A tryptophan on a target helix marks this site on Porphyromonadaceae phosphoglycerate mutase, where aromatic and aliphatic side chains lie alongside charged residues and loop backbone. The binder is a 69-residue minibinder with three helices. All structures and effects on binding described here are computed by prediction, and none is measured in the laboratory.

Target sequence: MKVSLIRHTSVLLNGNEFCYGVTDVDVIPENFEREAQMAKREIIELSPDAVFTSPLQRAVRLASYCGYPQAQRDDRLKEMNFGDWEGKPWAEILTTEDIPNFFSYYINNPTPNGESLQDQLNRVQHFFEEKKRENYRHILLFCHGGVINCARTIVGQATIETAFASLPGFASHTLLEF

Starting binder sequence: QELRPISQASFEELLRELTRVAHRVIEGGGDPFSEESDDPLVVEVRRLRDEMESYFGEQQVRFLISIMV

In silico complex, binder last:
Amino acid sequence: MKVSLIRHTSVLLNGNEFCYGVTDVDVIPENFEREAQMAKREIIELSPDAVFTSPLQRAVRLASYCGYPQAQRDDRLKEMNFGDWEGKPWAEILTTEDIPNFFSYYINNPTPNGESLQDQLNRVQHFFEEKKRENYRHILLFCHGGVINCARTIVGQATIETAFASLPGFASHTLLEF
Amino acid sequence: QELRPISQASFEELLRELTRVAHRVIEGGGDPFSEESDDPLVVEVRRLRDEMESYFGEQQVRFLISIMV
Repeated sequence: MKVSLIRHTSVLLNGNEFCYGVTDVDVIPENFEREAQMAKREIIELSPDAVFTSPLQRAVRLASYCGYPQAQRDDRLKEMNFGDWEGKPWAEILTTEDIPNFFSYYINNPTPNGESLQDQLNRVQHFFEEKKRENYRHILLFCHGGVINCARTIVGQATIETAFASLPGFASHTLLEF
Repeated sequence: QELRPISQASFEELLRELTRVAHRVIEGGGDPFSEESDDPLVVEVRRLRDEMESYFGEQQVRFLISIMV
């Protein structure tokens, strides 16, 4: 099964100050059309059997712009849920963390009221296992950087550690074989 | 590789600057992890990333960038 994964367009001019996973932040209006056109050009010649999207508005807006306003929403395609960290300044969160062990810990341990990286990987894997049983040849997904890194891990292109040392571009197209 | 100590205030300032420049790179369609680009913003990300890696190691710094940008 071929899978095309599209990362949403850029969000919030100051988006790096605050933690946003499942928080439904919106696109940067001045960047959206340019970035969305880049994604549309990458996928305009595709004939996907089905189209899915994260239900978060930054992904839904891109799906609609690219000609897929009826893309099927699936909660398993959401970005990581950071729980109590959501909406907090990263500087505040990281002040209380042991940075040399930060990512080793949160691979398998959830944030307070949130997810671990392994929890996100498991729900993304469950989605792909289900879609593979449905005999699709090519699916198109509008989603997030974390979901794309999980997908790269699932297909064996990377380990969870090496996948999350990489960052898909905004409006980028990643093509994987499941 | 021997890691250097860093104060909390210096860490927070370095992190804030690294993520800001990395975010600008990715908004421009660049790769903040590129070792080959001559783009001044990518060169600045490499400089800040290399400095931070001397305190925390490469994997921790790459994780920080990947979840914050």

## Variant 1: Glu27Asp

Glu27Asp, in binder helix 1, scores below the starting design, which remains the current lead. Glu27 rests against target Phe170. Aspartate keeps the charge but is one carbon shorter, so reach may matter, although the variant cannot be placed reliably on the target.

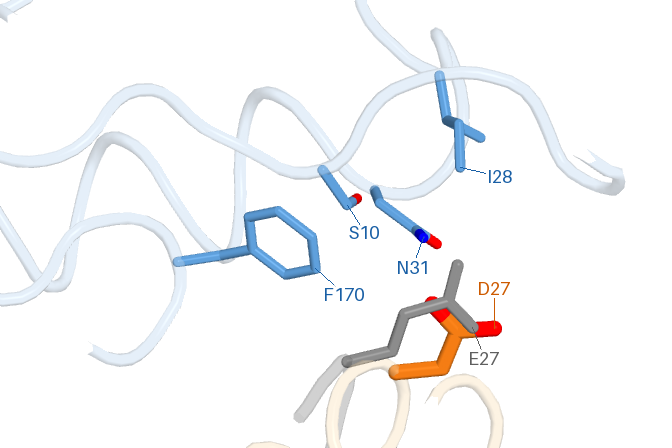
Glu27Asp laid onto the earlier pose, with the old side chain gray, the new one orange and target Ser10, Ile28, Asn31 and Phe170 blue. The close-ups each come from a single predicted structure, whose polar contacts are dashed; the text follows the consensus of the predictions, so the two can differ.

## Variant 2: Leu64Ile/Ser66Leu

Predicted affinity is far lower with Leu64Ile/Ser66Leu, both in helix 3. In the lead, Leu64 touches target Leu94 and Phe102, while Ser66 hydrogen-bonds to the backbone of target Phe164. Isoleucine branches closer to the main chain and leucine lacks serine's hydroxyl. Either could hurt, but no dependable pose emerges.

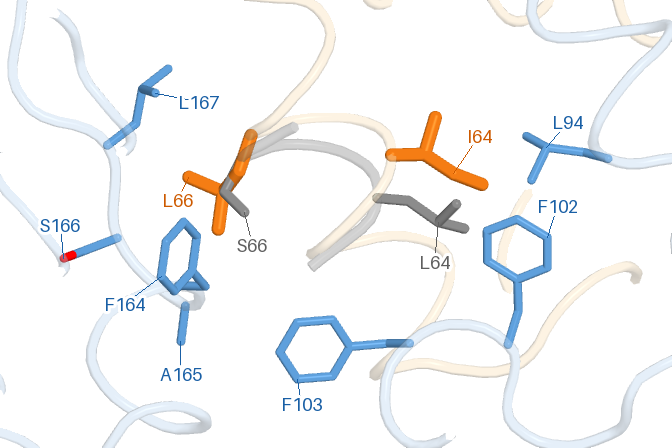
Leu64Ile/Ser66Leu near target Leu94, Phe102 and Phe164.

## Variant 3: Phe11Leu/Ile67Leu

Phe11Leu/Ile67Leu scores above the starting design and becomes the current lead. In helix 1, Leu11 keeps the phenylalanine's contact with target Leu94 and adds Ala91. In helix 3, Leu67 retains target Trp90 and also reaches Phe82. Broader nonpolar packing may outweigh the lost hydrogen bond from binder Gln60 to target Pro100, though neither swap can be credited alone.

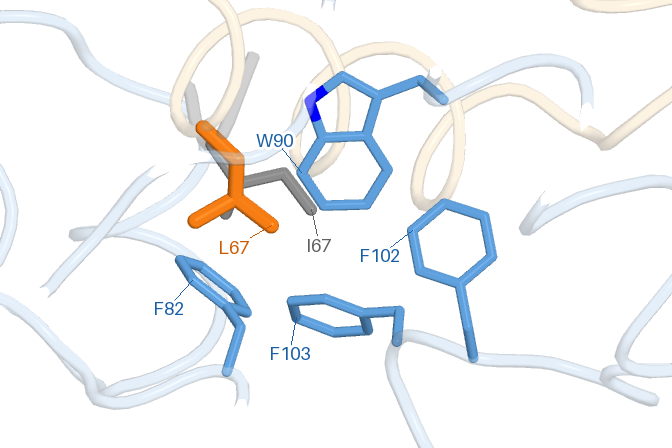
Ile67Leu among target Phe82, Trp90, Phe102 and Phe103.

## Variant 4: Phe33Tyr/Ser66Phe

With Phe33Tyr/Ser66Phe, predicted affinity is lower than the lead's. In a binder loop, Tyr33 keeps target Ala165 and Ser166 and adds Leu167. Phe66 gives up the serine's hydrogen bond to lie against target Gly145, Gly146, Asn149, Phe164 and Leu167. As in variant 2, a small hydrogen-bonding residue may suit position 66 better than bulk, but the accompanying swap clouds the inference.

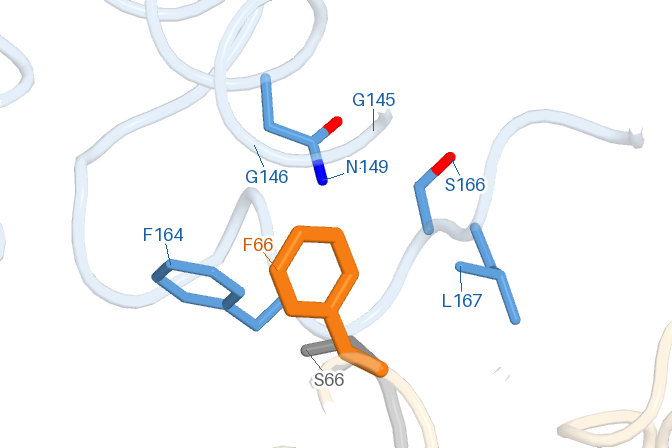
Ser66Phe beside target Gly145, Gly146, Asn149 and Phe164.

## Variant 5: Thr19Lys/Gln60Tyr

Thr19Lys/Gln60Tyr scores far below the current lead. Thr19, in helix 1, touches target Glu17, while Gln60, in helix 3, meets target Asn101 and hydrogen-bonds to the Phe103 backbone. Lysine might seem a natural partner for the glutamate, but the variant's placement is uncertain, leaving the cause unresolved.

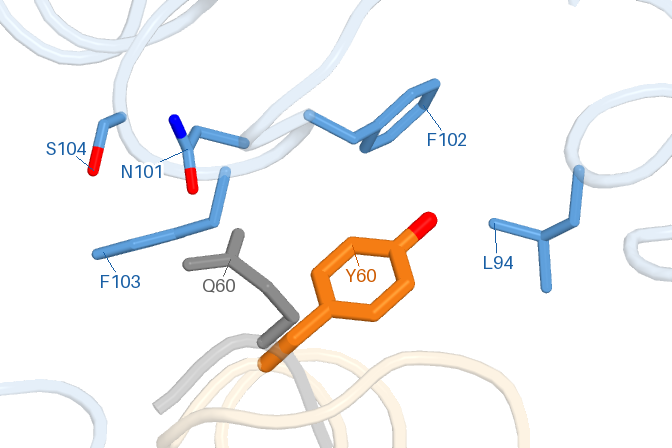
Gln60Tyr near target Asn101, Phe102 and Phe103.

## Variant 6: Glu12Lys

Predicted affinity is far higher with Glu12Lys, which is carried forward. In helix 1, Glu12 sits against target Ala91, whereas Lys12 forms a salt bridge with neighboring Glu92. The charge reversal plausibly turns repulsion into attraction. The binder also shifts: its Gln8 gains hydrogen bonds to the backbone of target Leu94 and Thr96, and its Leu11 leaves target Ala91 and Leu94 for Thr95.

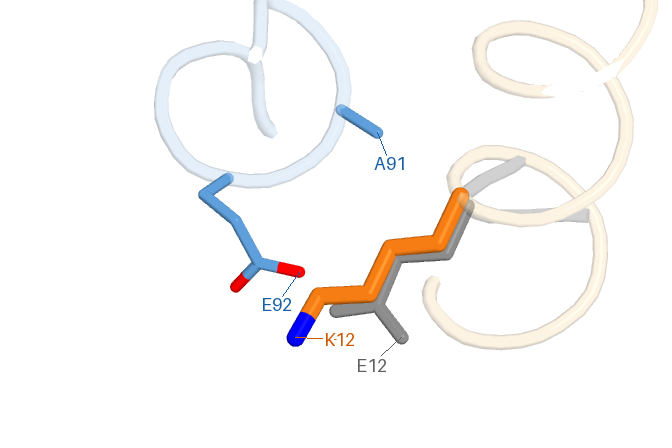
Glu12Lys beside target Ala91 and Glu92, with the old binder laid onto the new pose.

## Variant 7: Phe56Met/Met68Thr

Phe56Met/Met68Thr scores far below the new lead. In helix 2, Phe56 covers target Ile99 and Pro100, but methionine keeps only Ile99. In helix 3, Thr68 still meets target Trp90, though it offers less nonpolar surface than Met68. The binder moves and loses its Gln8 hydrogen bonds, suggesting that reduced packing here unsettles helix 1 too.

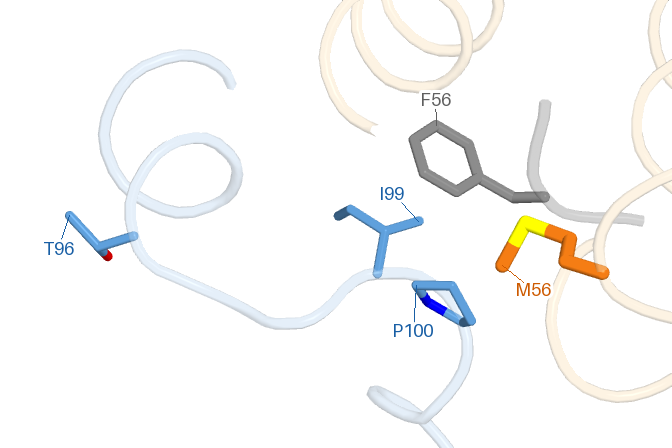
Phe56Met near target Thr96, Ile99 and Pro100.

## Variant 8: Gln60Met/Val69Met

Gln60Met/Val69Met has lower predicted affinity than the lead. Met60 touches target Ile99 and Pro100 but cannot reproduce glutamine's hydrogen bonds to the backbone of Pro100, Phe102 and Phe103. At the binder's C-terminus, Met69 keeps valine's main-chain bond to target Arg7 and contact with Leu167, but loses Tyr20 and Phe170. The binder's Gln8 bonds also disappear, so lost polar contacts may contribute.

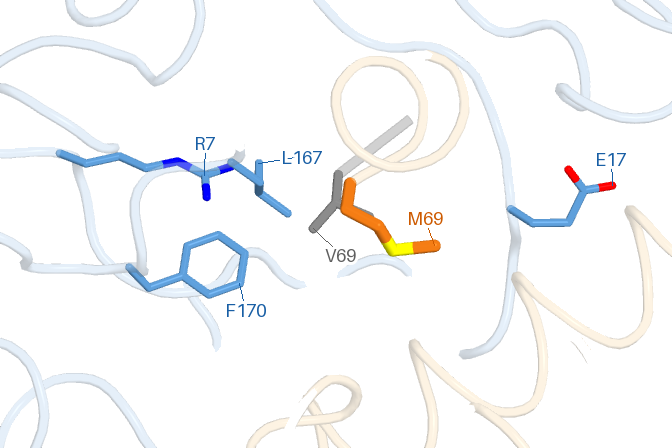
Val69Met among target Arg7, Glu17, Leu167 and Phe170.

## Variant 9: Phe56Ile/Leu64Tyr

The pair Phe56Ile/Leu64Tyr scores far below the current lead. Ile56 loses target Ile99 and Pro100 and finds no lasting replacement. Tyr64 retains only Leu94 of the target patch that leucine spans, giving up Ile99 and Phe102. Its larger, polar-tipped ring may fit poorly, although both swaps remove packing.

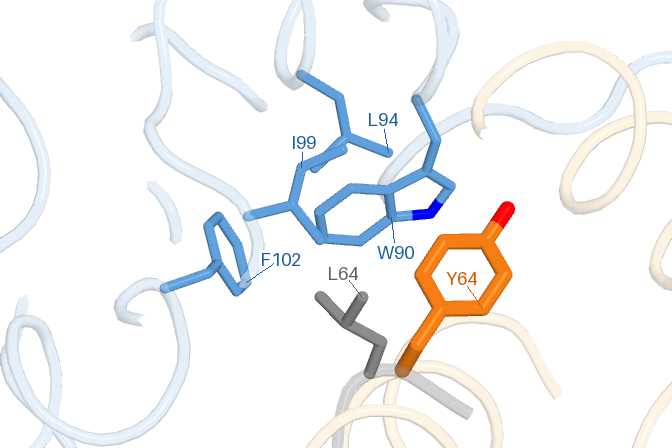
Leu64Tyr beside target Trp90, Leu94, Ile99 and Phe102.

## Variant 10: Gln8Val/Leu67Ala

For Gln8Val/Leu67Ala, predicted affinity is far lower. Valine lacks the amide with which Gln8 bonds to the backbone of target Leu94 and Thr96. Alanine is probably too short to replace Leu67 against target Phe82, Trp90 and Phe102. The modelled pose is unreliable, so these explanations rest on the lead's contacts alone.

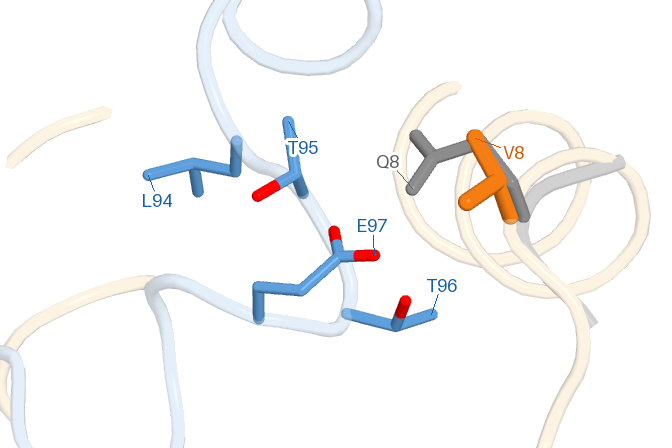
Gln8Val laid onto the earlier pose, near target Leu94, Thr95, Thr96 and Glu97.

## Variant 11: Leu67Phe

Leu67Phe alone scores far below the lead. The ring keeps target Phe82 and Trp90, loses Phe102, and adds Met80, Leu117 and Phe164. However, the binder is displaced, losing its Gln8 hydrogen bonds and its Leu11 contact with target Thr96. Accommodating the extra bulk seems to cost more along helix 1 than it gains locally.

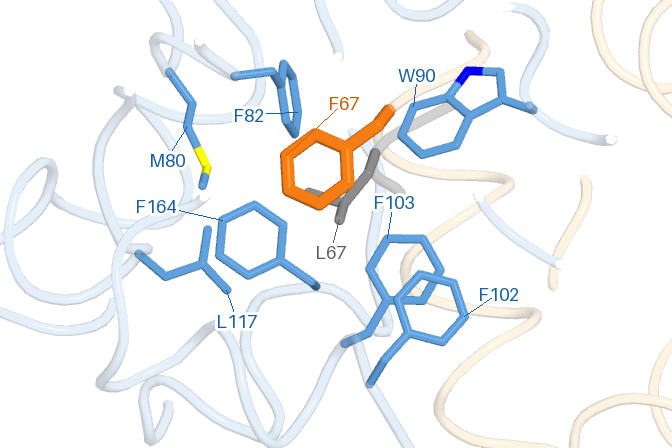
Leu67Phe among target Met80, Phe82, Trp90, Leu117 and Phe164.

## Variant 12: Arg62Trp

Predicted affinity is much lower with Arg62Trp, in helix 3. Arginine touches target Ala165, and tryptophan keeps that contact while adding Ser166. These contacts do not explain the drop. One possibility is that a flexible, charged chain suits this position better than a rigid aromatic ring.

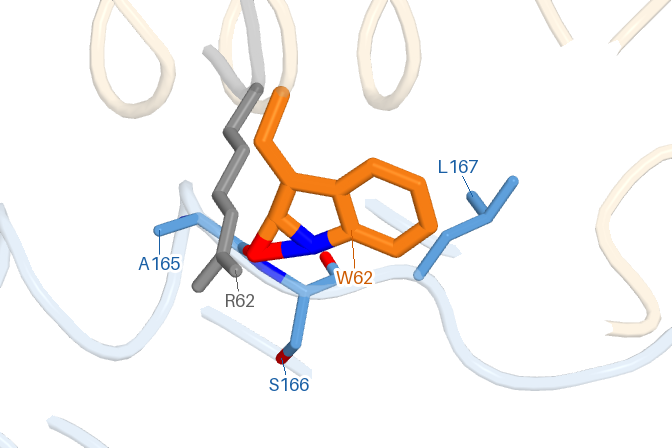
Arg62Trp beside target Ala165, Ser166 and Leu167.

## Variant 13: Leu15Met/Phe56Leu

Leu15Met/Phe56Leu scores below the current lead. In helix 1, Met15 meets target Ala91 and Leu94 just as leucine does. Leu56 holds target Ile99 but loses Pro100, and the binder's Gln8 hydrogen bonds are again absent. Methionine, isoleucine and leucine at position 56 all miss the proline, suggesting a role for the ring, though each comes with a second swap.

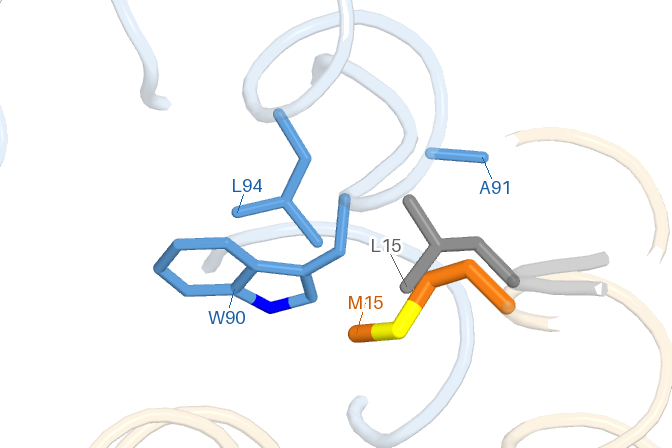
Leu15Met near target Trp90, Ala91 and Leu94.

## Variant 14: Phe63Met/Leu64Lys

With Phe63Met/Leu64Lys in helix 3, the binder scores far below the lead. Phe63 nestles among target Phe102, Phe103, Leu117 and Phe164, whereas methionine keeps only Phe103 of these and picks up Glu161 and Ala165. Lys64 retains target Ile99 but loses Leu94 and Phe102. Removing aromatic packing and bringing charge to a nonpolar patch could both be costly.

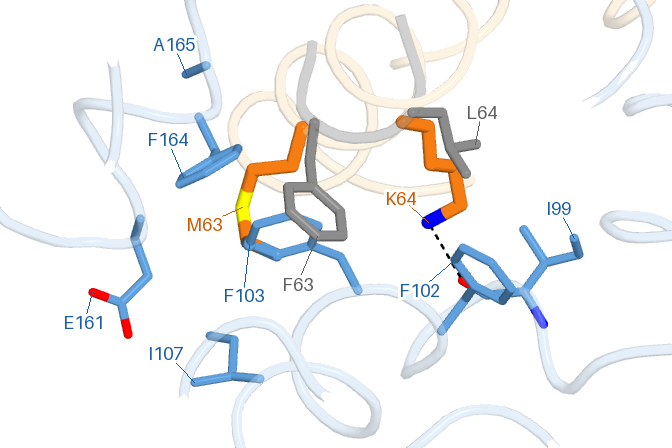
Phe63Met/Leu64Lys among target Ile99, Phe102, Phe103 and Phe164.

## Variant 15: Arg62Lys/Val69Phe

Arg62Lys/Val69Phe has higher predicted affinity and becomes the lead. Lys62 preserves the positive charge and the contact with target Ala165. Phe69 keeps the main-chain bond to target Arg7 but loses Tyr20, Leu167 and Phe170. Elsewhere, binder Phe33 gains target Leu167, and binder Leu67 trades target Trp90 for Phe164. These mixed changes neither clearly explain the gain nor assign it to one swap.

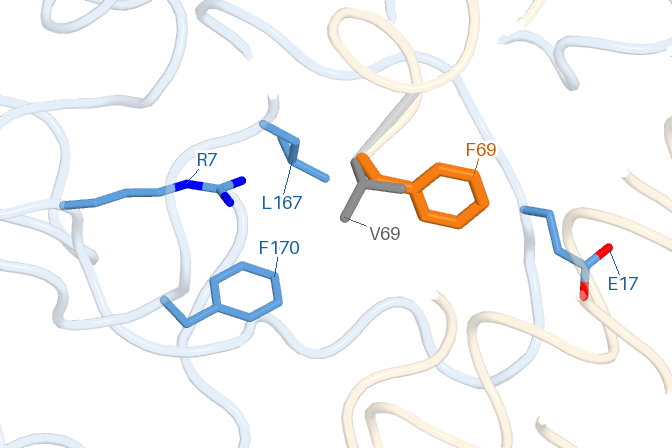
Val69Phe near target Arg7, Glu17, Leu167 and Phe170.

## Overall design

Variant 15 is the best of the series and scores far above the starting design. It carries Phe11Leu/Glu12Lys/Arg62Lys/Ile67Leu/Val69Phe, and its interface is predicted with confidence.

Final binder sequence: QELRPISQASLKELLRELTRVAHRVIEGGGDPFSEESDDPLVVEVRRLRDEMESYFGEQQVKFLISLMF

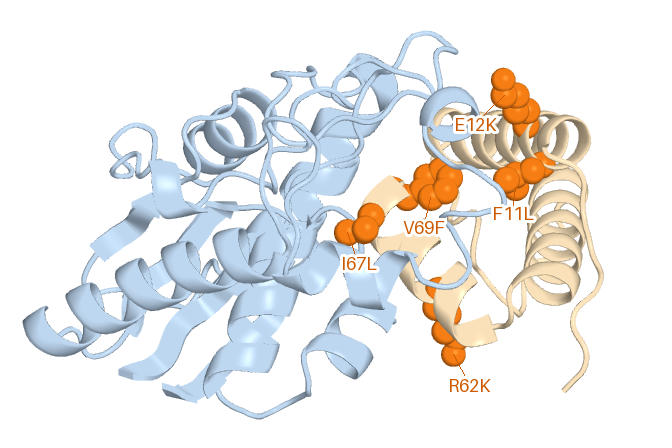
The whole final complex, with the target pale blue, the binder pale orange and side chains that differ from the start as orange spheres.

## What the predictions favor

The predictions favor a closely fitted nonpolar core on binder helix 3. Phe63 lies against target Phe103 and Phe164, Leu64 against target Leu94, Ile99 and Phe102, Leu67 against target Phe82, Phe102 and Phe164, and Met68 against target Trp90. Binder Phe56 adds a ring beside target Ile99. Position 67 appears to want a medium-sized aliphatic chain, since phenylalanine scores far lower despite touching more of the target.

Around that core, the clearest preference is for positive charge at binder position 12, facing target Glu92. The predictions also favor binder side chains that hydrogen-bond to target backbone, namely Gln8, Gln60 and Ser66. Position 62 accepts a flexible basic residue, position 27 prefers glutamate to aspartate, and position 69 holds target Arg7 through its main chain with each side chain tried.

Single swaps argue against an acid at binder position 12, a shorter acid at 27, tryptophan at 62 and phenylalanine at 67. Paired swaps, with less certain attribution, argue against removing the rings at 56 and 63, placing charge or a different shape at 64, and replacing the hydrogen-bonding residues with nonpolar or aromatic ones.